Mutations in a minibinder against a winged helix-turn-helix regulator

The binder covers a surface of helices, strands and a proline-rich loop on a winged helix-turn-helix transcriptional regulator from Streptomycetaceae. Arginines lie there among nonpolar and small polar side chains. The 89-residue minibinder meets them mainly through helix 3.

Target sequence: MAPSAMIESGVRPERDELLRDVMDRIGDKWSVTVICRLDDGPLRFNALRRATGGITQRMLSVTVRRLERDGLISRTVEPTVPPRVEYALTPRGRSLHTILAELVAWTEANLDAIRRDREKYDTAARSHIGQ

Starting binder: SSLSFDSREEMISFINSEVKFLQDKFKQAETAEAFSELYSLVQEFIPELQAYQAEAEDPEDKQIVEDFKDYLDAFLSDIELKIELAESQ

Predicted structure:
């Protein structure tokens, strides 16, 4: 083990691990999608699955459990027949949604410029390599 | 589908009975194997329910079945947690 890895593992391992795990939610496609779909209010499992546009039942199950474990969504059960299970953003989850919405807005504001820069890069690459 | 009901009341009674049965089995299970068996039971039943729903003509009956499917999918998620916890013990 490299000396730098030994030092990092001894400094604050549980806080660093938790921080990394929470930051992984921002990078996880399905976690972000679920948080965004719950912005308008609570949804049942299959309504949430439809709203995500392609998630499997198993992947949604894993995703909602991860988000619930982190306190980003809540699960409630209404005692009807059959029991009605709903998922909703917690206050912490809504706070994260606000940050995610700003990232989406930034992306949308830059999308045309990114497309143009991609075309410029691709054109230069074709002239350099394939021409 | 192998499911058949003479009335909506019979269908609702069936659903209530199955929910109670599954909840009792969930409470009784103590091992990963028991939870896995329960998971398989539910997973094998869902296609039968889907087939019944597709053949039903009344929109209210379709909605009742959709609500039951939604409960079962959430129940599968609860079983998966129990399996994970039991295997970590």
């Amino acid at each position: 083990m490299a000396p730098s890895a030994m030092i990092e593992s001894g400094v604050r391992p549980e806080r660093d691990e938790l921080l990394r795990d929470v930051m992984d939610r921002i990078g996880d496609k399905w976690s972000v999608t679920v948080i965004c779909r719950l912005d308008d209010g609570p949804l049942r499992f299959n309504a949430l699955r439809r709203a995500t546009g392609g998630i499997t039942q198993r992947m949604l199950s894993v995703t909602v459990r991860r988000l619930e474990r982190d306190g980003l969504i809540s699960r409630t059960v209404e005692p009807t027949v059959p029991p009605r299970v709903e998922y909703a953003l917690t206050p912490r989850g809504r706070s994260l949604h606000t940050i995610l919405a700003e990232l989406v807005a930034w992306t949308e504001a830059n999308l045309d410029a990114i497309r143009r820069d991609r075309e410029k890069y691709d054109t230069a690459a074709r002239s350099h390599i394939g021409q | 589908s192998s499911l058949s009901f003479d009335s909506r009341e019979e269908m609702i009674s069936f659903i209530n009975s199955e929910v109670k049965f599954l909840q009792d089995k969930f409470k009784q299970a103590e091992t990963a194997e028991a939870f896995s068996e329960l998971y398989s039971l539910v997973q094998e039943f869902i296609p039968e329910l889907q087939a019944y729903q597709a053949e039903a003509e009344d929109p209210e009956d379709k909605q009742i079945v959709e609500d039951f499917k939604d409960y079962l999918d959430a129940f599968l998620s609860d079983i998966e947690l129990k399996i994970e916890l039991a295997e970590s013990q």

All structures and binding effects here are computed, so however plausible, they remain unmeasured predictions. Each design mutates the incumbent, the best binder so far.

Design 1 introduces D67G/A74S in helix 3, and predicted affinity increases. Gly67 gives up a salt bridge to target Arg44, while Ser74 keeps contact with target Val85 and adds Phe45. That bridge seems dispensable, though neither mutation can be credited alone. Both carry forward.

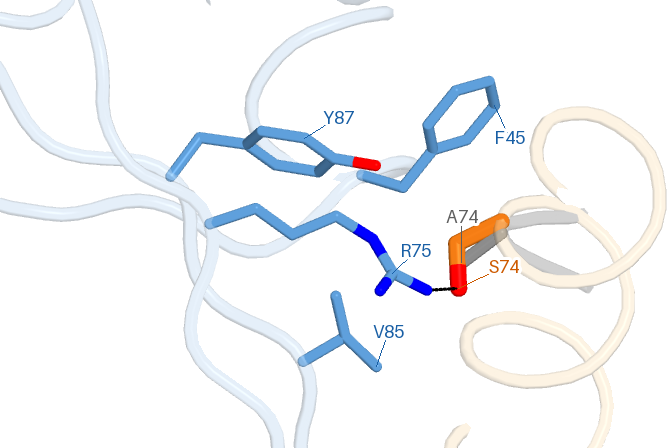
A74S beside target Phe45 and Val85, with the old side chain gray, the new one orange and target residues blue. These views use one predicted model apiece and draw its polar contacts as dashes; some don't hold up in repeat predictions, and the text doesn't count them.

Design 2 tries Q23M/S77E/E84K, and predicted binding is much weaker. No reliable bound arrangement emerges. In the incumbent, Ser77 hydrogen-bonds to target Ser61 and Glu84 pairs with target Arg65, which a lysine might repel.

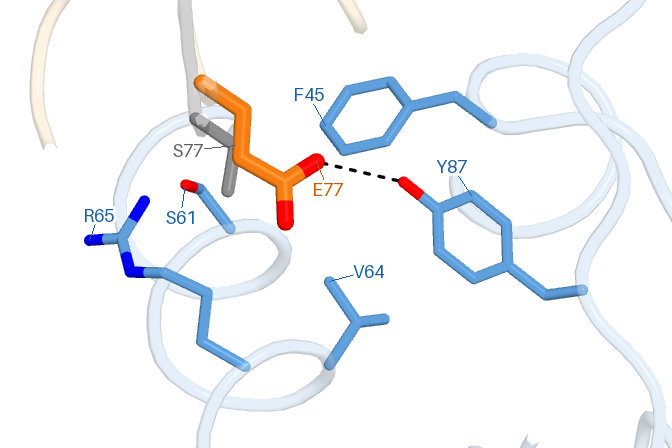
S77E near target Ser61, Val64 and Arg65.

With I12T/D73F, design 3 has far lower predicted affinity. Phenylalanine cannot make Asp73's hydrogen bonds to target Asn46 and Gln57, and Ile12 in helix 1 only grazed the target. The complex is too uncertain to assign a cause.

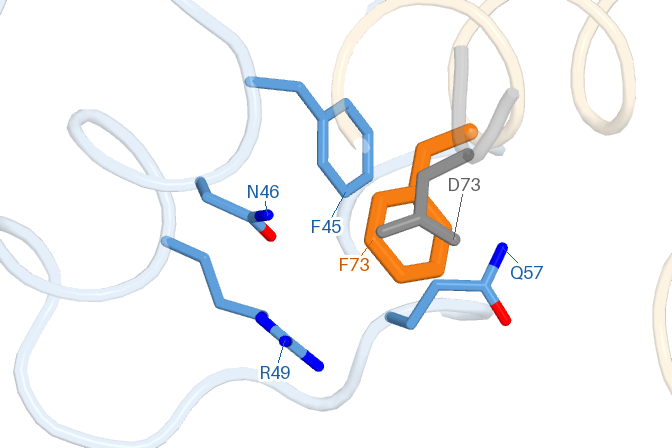
D73F near target Phe45, Asn46 and Gln57.

For design 4, F68W/D73E/S77A, the predicted effect is strongly negative. The binder's placement is uncertain. Tryptophan may crowd the target loop at Val81 to Pro83, where Phe68 rested, and Ala77 lacks the hydroxyl that bonded to target Ser61.

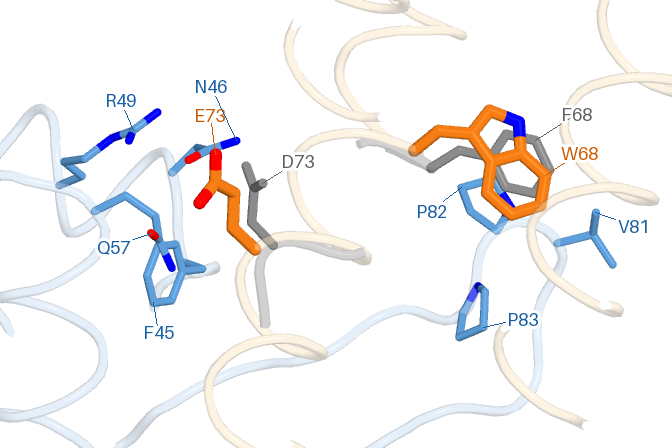
D73E and F68W with target Phe45, Gln57 and Pro82.

Design 5 combines K69Q/D73F/S77L, and the modelled interaction gets much stronger. Gln69 gains a hydrogen bond to target Asn46. Phe73 sheds aspartate's hydrogen bonds but still lies against target Phe45 and Gln57, and Leu77 trades a hydrogen bond for nonpolar contact with target Ser61 and Arg75. Burying this patch under larger hydrophobic groups plausibly helps. Since design 3 also contained D73F, the accompanying mutations evidently matter. This becomes the incumbent.

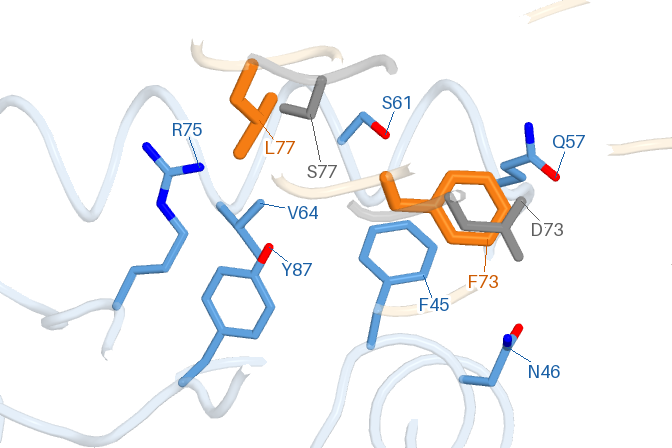
D73F and S77L with target Phe45, Ser61 and Arg75.

Design 6 makes I64V/D70L/S74K, and predicted affinity decreases sharply. There is no dependable model of the complex. Leucine cannot reproduce Asp70's bonds to target Arg44 and Asn46, and Lys74 would bring positive charge near target Arg75.

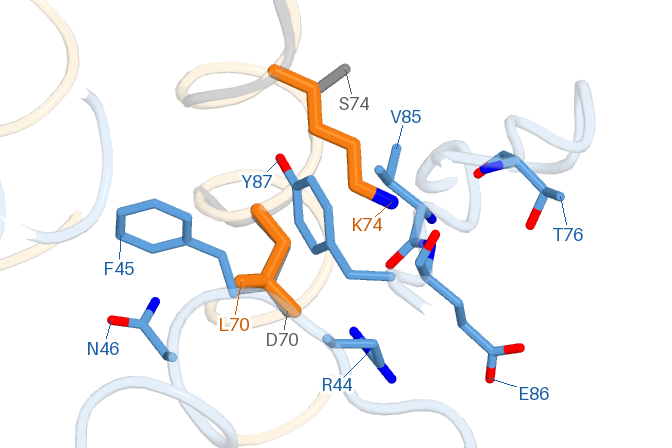
D70L and S74K, overlaid on the earlier pose, with target Arg44, Asn46 and Val85.

S74E/D78P/E80D gives design 7 much weaker predicted binding. Its docking is unresolved, but proline removes Asp78's salt bridge to target Arg75 and may distort helix 3. Glutamate could also be too large to replace Ser74.

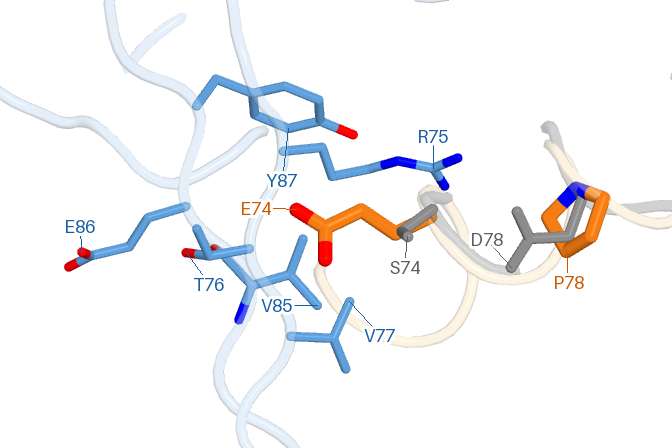
S74E and D78P, overlaid on the earlier pose, with target Arg75 and Val85.

Design 8 carries E66D/F68L/D78E, and predicted affinity is far lower. Both acids keep their salt bridges, to target Arg50 and Arg75. Leu68 reaches target Pro82 but no longer Pro83, and binder Asp70 loses a hydrogen bond to target Asn46. Preserving charge and hydrophobicity is apparently insufficient when shape changes.

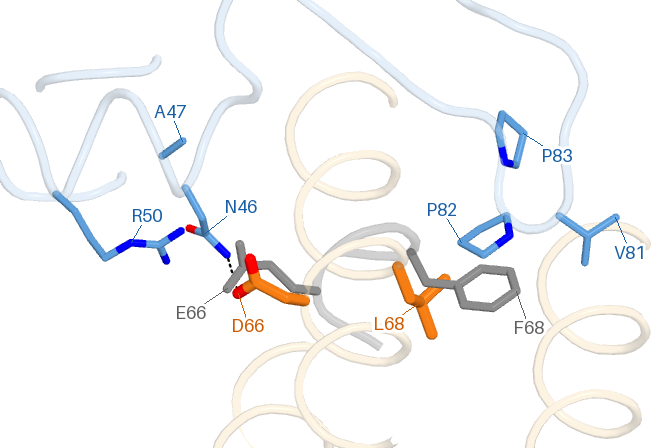
E66D and F68L with target Arg50, Pro82 and Pro83.

In design 9, Q43E/L81T, the predicted effect is positive. Glu43 in helix 2 makes no lasting target contact, and Thr81 only brushes target Arg65, against which binder Glu80 now rests. The contacts explain little, although extra negative charge may suit this arginine-rich surface. Both mutations are kept.

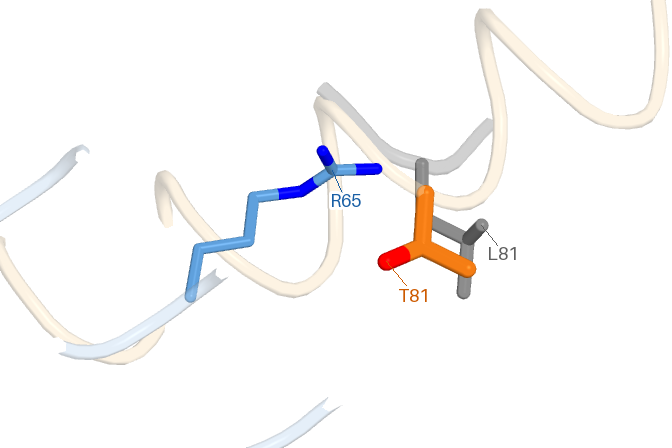
L81T beside target Arg65.

Design 10 applies F68Y/F73R, and the modelled interaction gets much weaker. Tyr68 still covers both target prolines, and Arg73 touches target Phe45 and hydrogen-bonds to Gln57. However, binder Gln69 loses its bond to target Asn46. Replacing an aromatic ring with a cation on a basic surface may be costly.

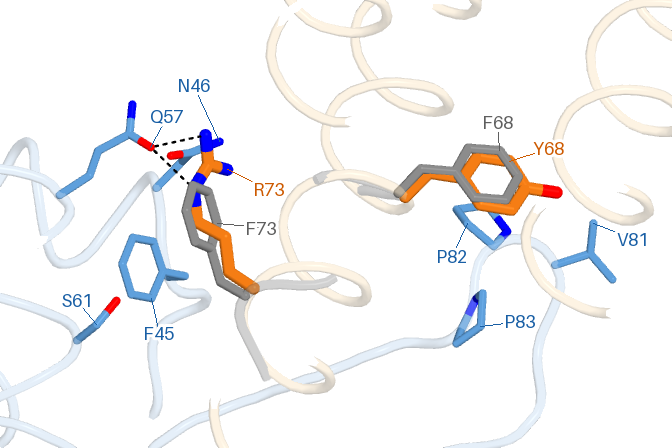
F73R and F68Y with target Phe45, Gln57 and Pro83.

With D70S/L77I in design 11, predicted affinity decreases greatly. Ser70 bonds to the target backbone but forfeits the salt bridge to target Arg44. Ile77 gains target Phe45 and Val64 while leaving Arg75. The lost charge or isoleucine's poorer fit in a helix could outweigh the new contacts.

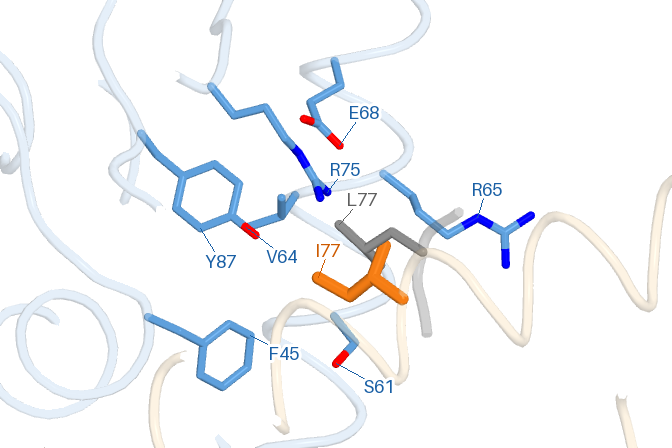
L77I among target Phe45, Val64 and Arg75.

Design 12, F73D/S74A/E84D, shows far weaker predicted binding. Asp84 still pairs with target Arg65, but Ala74 loses the side-chain hydrogen bond to target Arg75, and Asp73 offers target Phe45 less nonpolar surface. Either loss could contribute.

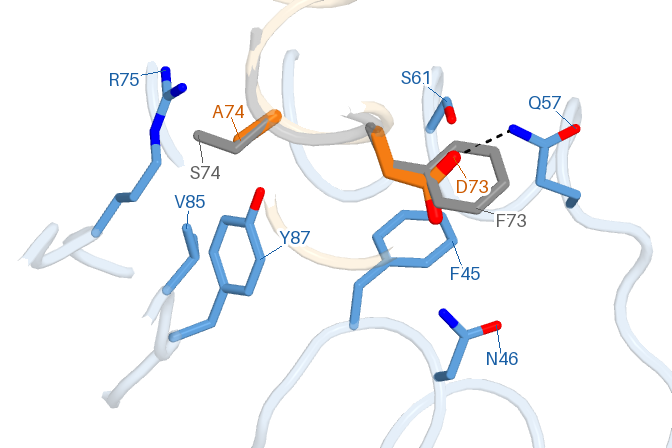
S74A and F73D with target Phe45, Arg75 and Val85.

Design 13 places N16H/E18F in helix 1, leaving predicted affinity essentially unchanged. His16 touches target Val81 as asparagine did, and binder position 18 stays off the interface, consistent with a tolerant periphery. Design 9 remains the incumbent.

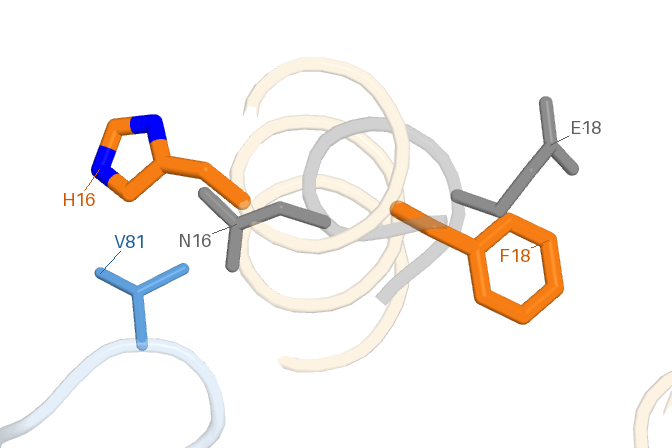
N16H and E18F with target Val81.

Design 14 restores two starting residues through F73D/L77S, and the predicted effect is strongly negative. Hydrogen bonds to target Gln57 and Ser61 return, while binder Gln69 loses its bond to target Asn46. This comparison supports Phe73 and Leu77 as a pair, probably because hydrophobic burial is worth more here than those polar bonds.

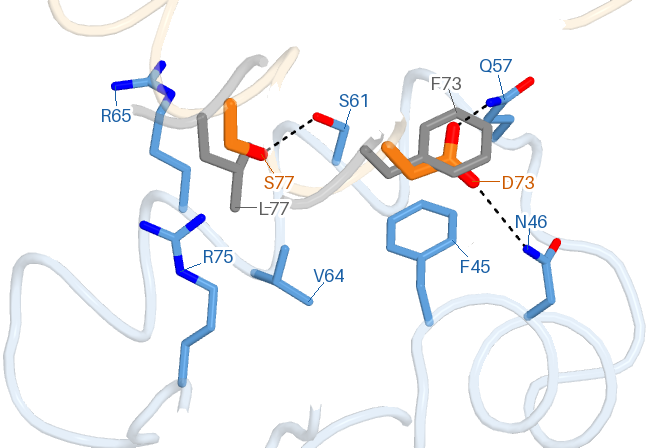
F73D and L77S with target Phe45, Gln57 and Ser61.

After Q63V/T81I in design 15, predicted binding is about the same. Old and new side chains alike only skim the target's arginines, which may explain the indifference. Neither mutation is retained.

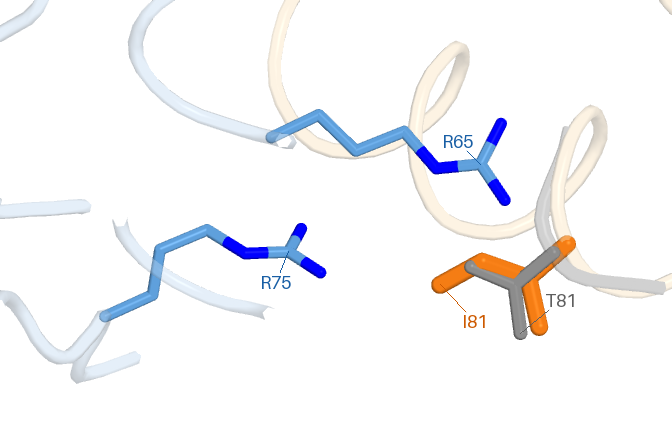
T81I near target Arg65 and Arg75.

Design 16 introduces Q50E/F68V, and predicted affinity is much lower. In helix 2, Glu50 swaps a hydrogen bond to target Gln57 for a salt bridge to Arg49. Val68 loses target Pro83, as leucine did, suggesting that smaller aliphatic groups cover the loop poorly, though neither was tested alone.

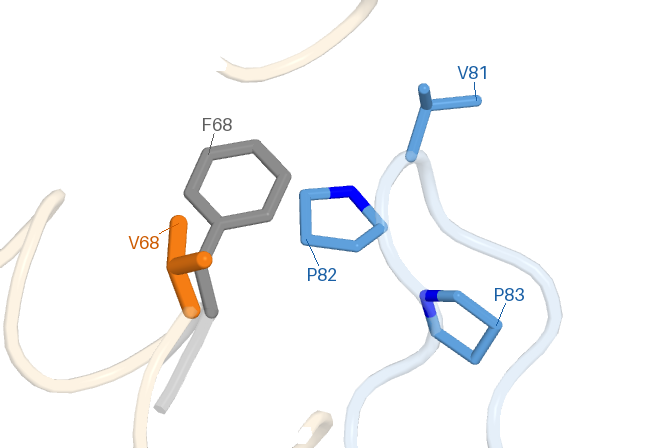
F68V beside target Val81, Pro82 and Pro83.

With F73Y/D78R in design 17, the modelled interaction gets far weaker. Tyr73 preserves the ring's contacts and adds a hydrogen bond to target Gln57. Arg78 replaces a salt bridge with like charge beside target Arg75, making repulsion the likelier cause.

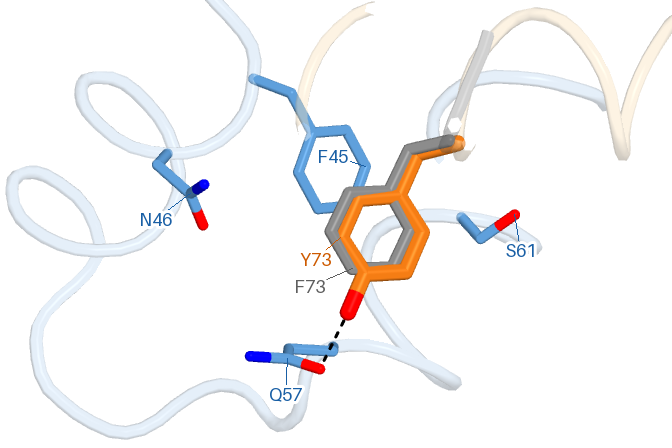
F73Y near target Phe45 and Gln57.

Design 9 is the best overall. It carries Q43E/D67G/K69Q/D73F/A74S/S77L/L81T, with a confidently modelled interface and much higher predicted affinity than the start.

Final binder: SSLSFDSREEMISFINSEVKFLQDKFKQAETAEAFSELYSLVEEFIPELQAYQAEAEDPEDKQIVEGFQDYLFSFLLDIETKIELAESQ

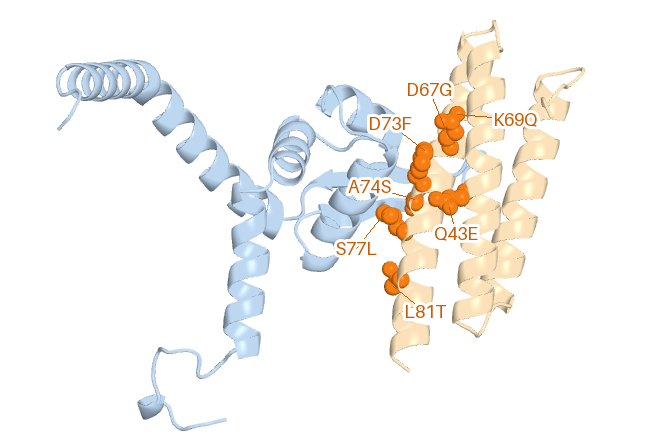
The final complex, with the target pale blue, the binder pale orange and side chains that differ from the start as orange spheres.

The predictions favor a helix with a hydrophobic center, where Phe73 meets target Phe45 and Gln57, and Leu77 meets target Ser61, Arg65 and Arg75. Nearby, aromatic Phe68 and Tyr71 together cover target Pro82, Pro83 and Val85. The binder's acids Glu66, Asp70, Asp78 and Glu84 pair with target Arg50, Arg44, Arg75 and Arg65, respectively. Its neutral polar Gln50, Gln69 and Ser74 supply hydrogen bonds.

Because mutations came in groups, single-position preferences remain inferences. The predictions disfavor positive charge facing the arginines, polar replacements for the central pair, proline within helix 3, loss of the acid at binder position 70 and smaller side chains at 68. Binder positions 16, 18, 63 and 81 appear more permissive.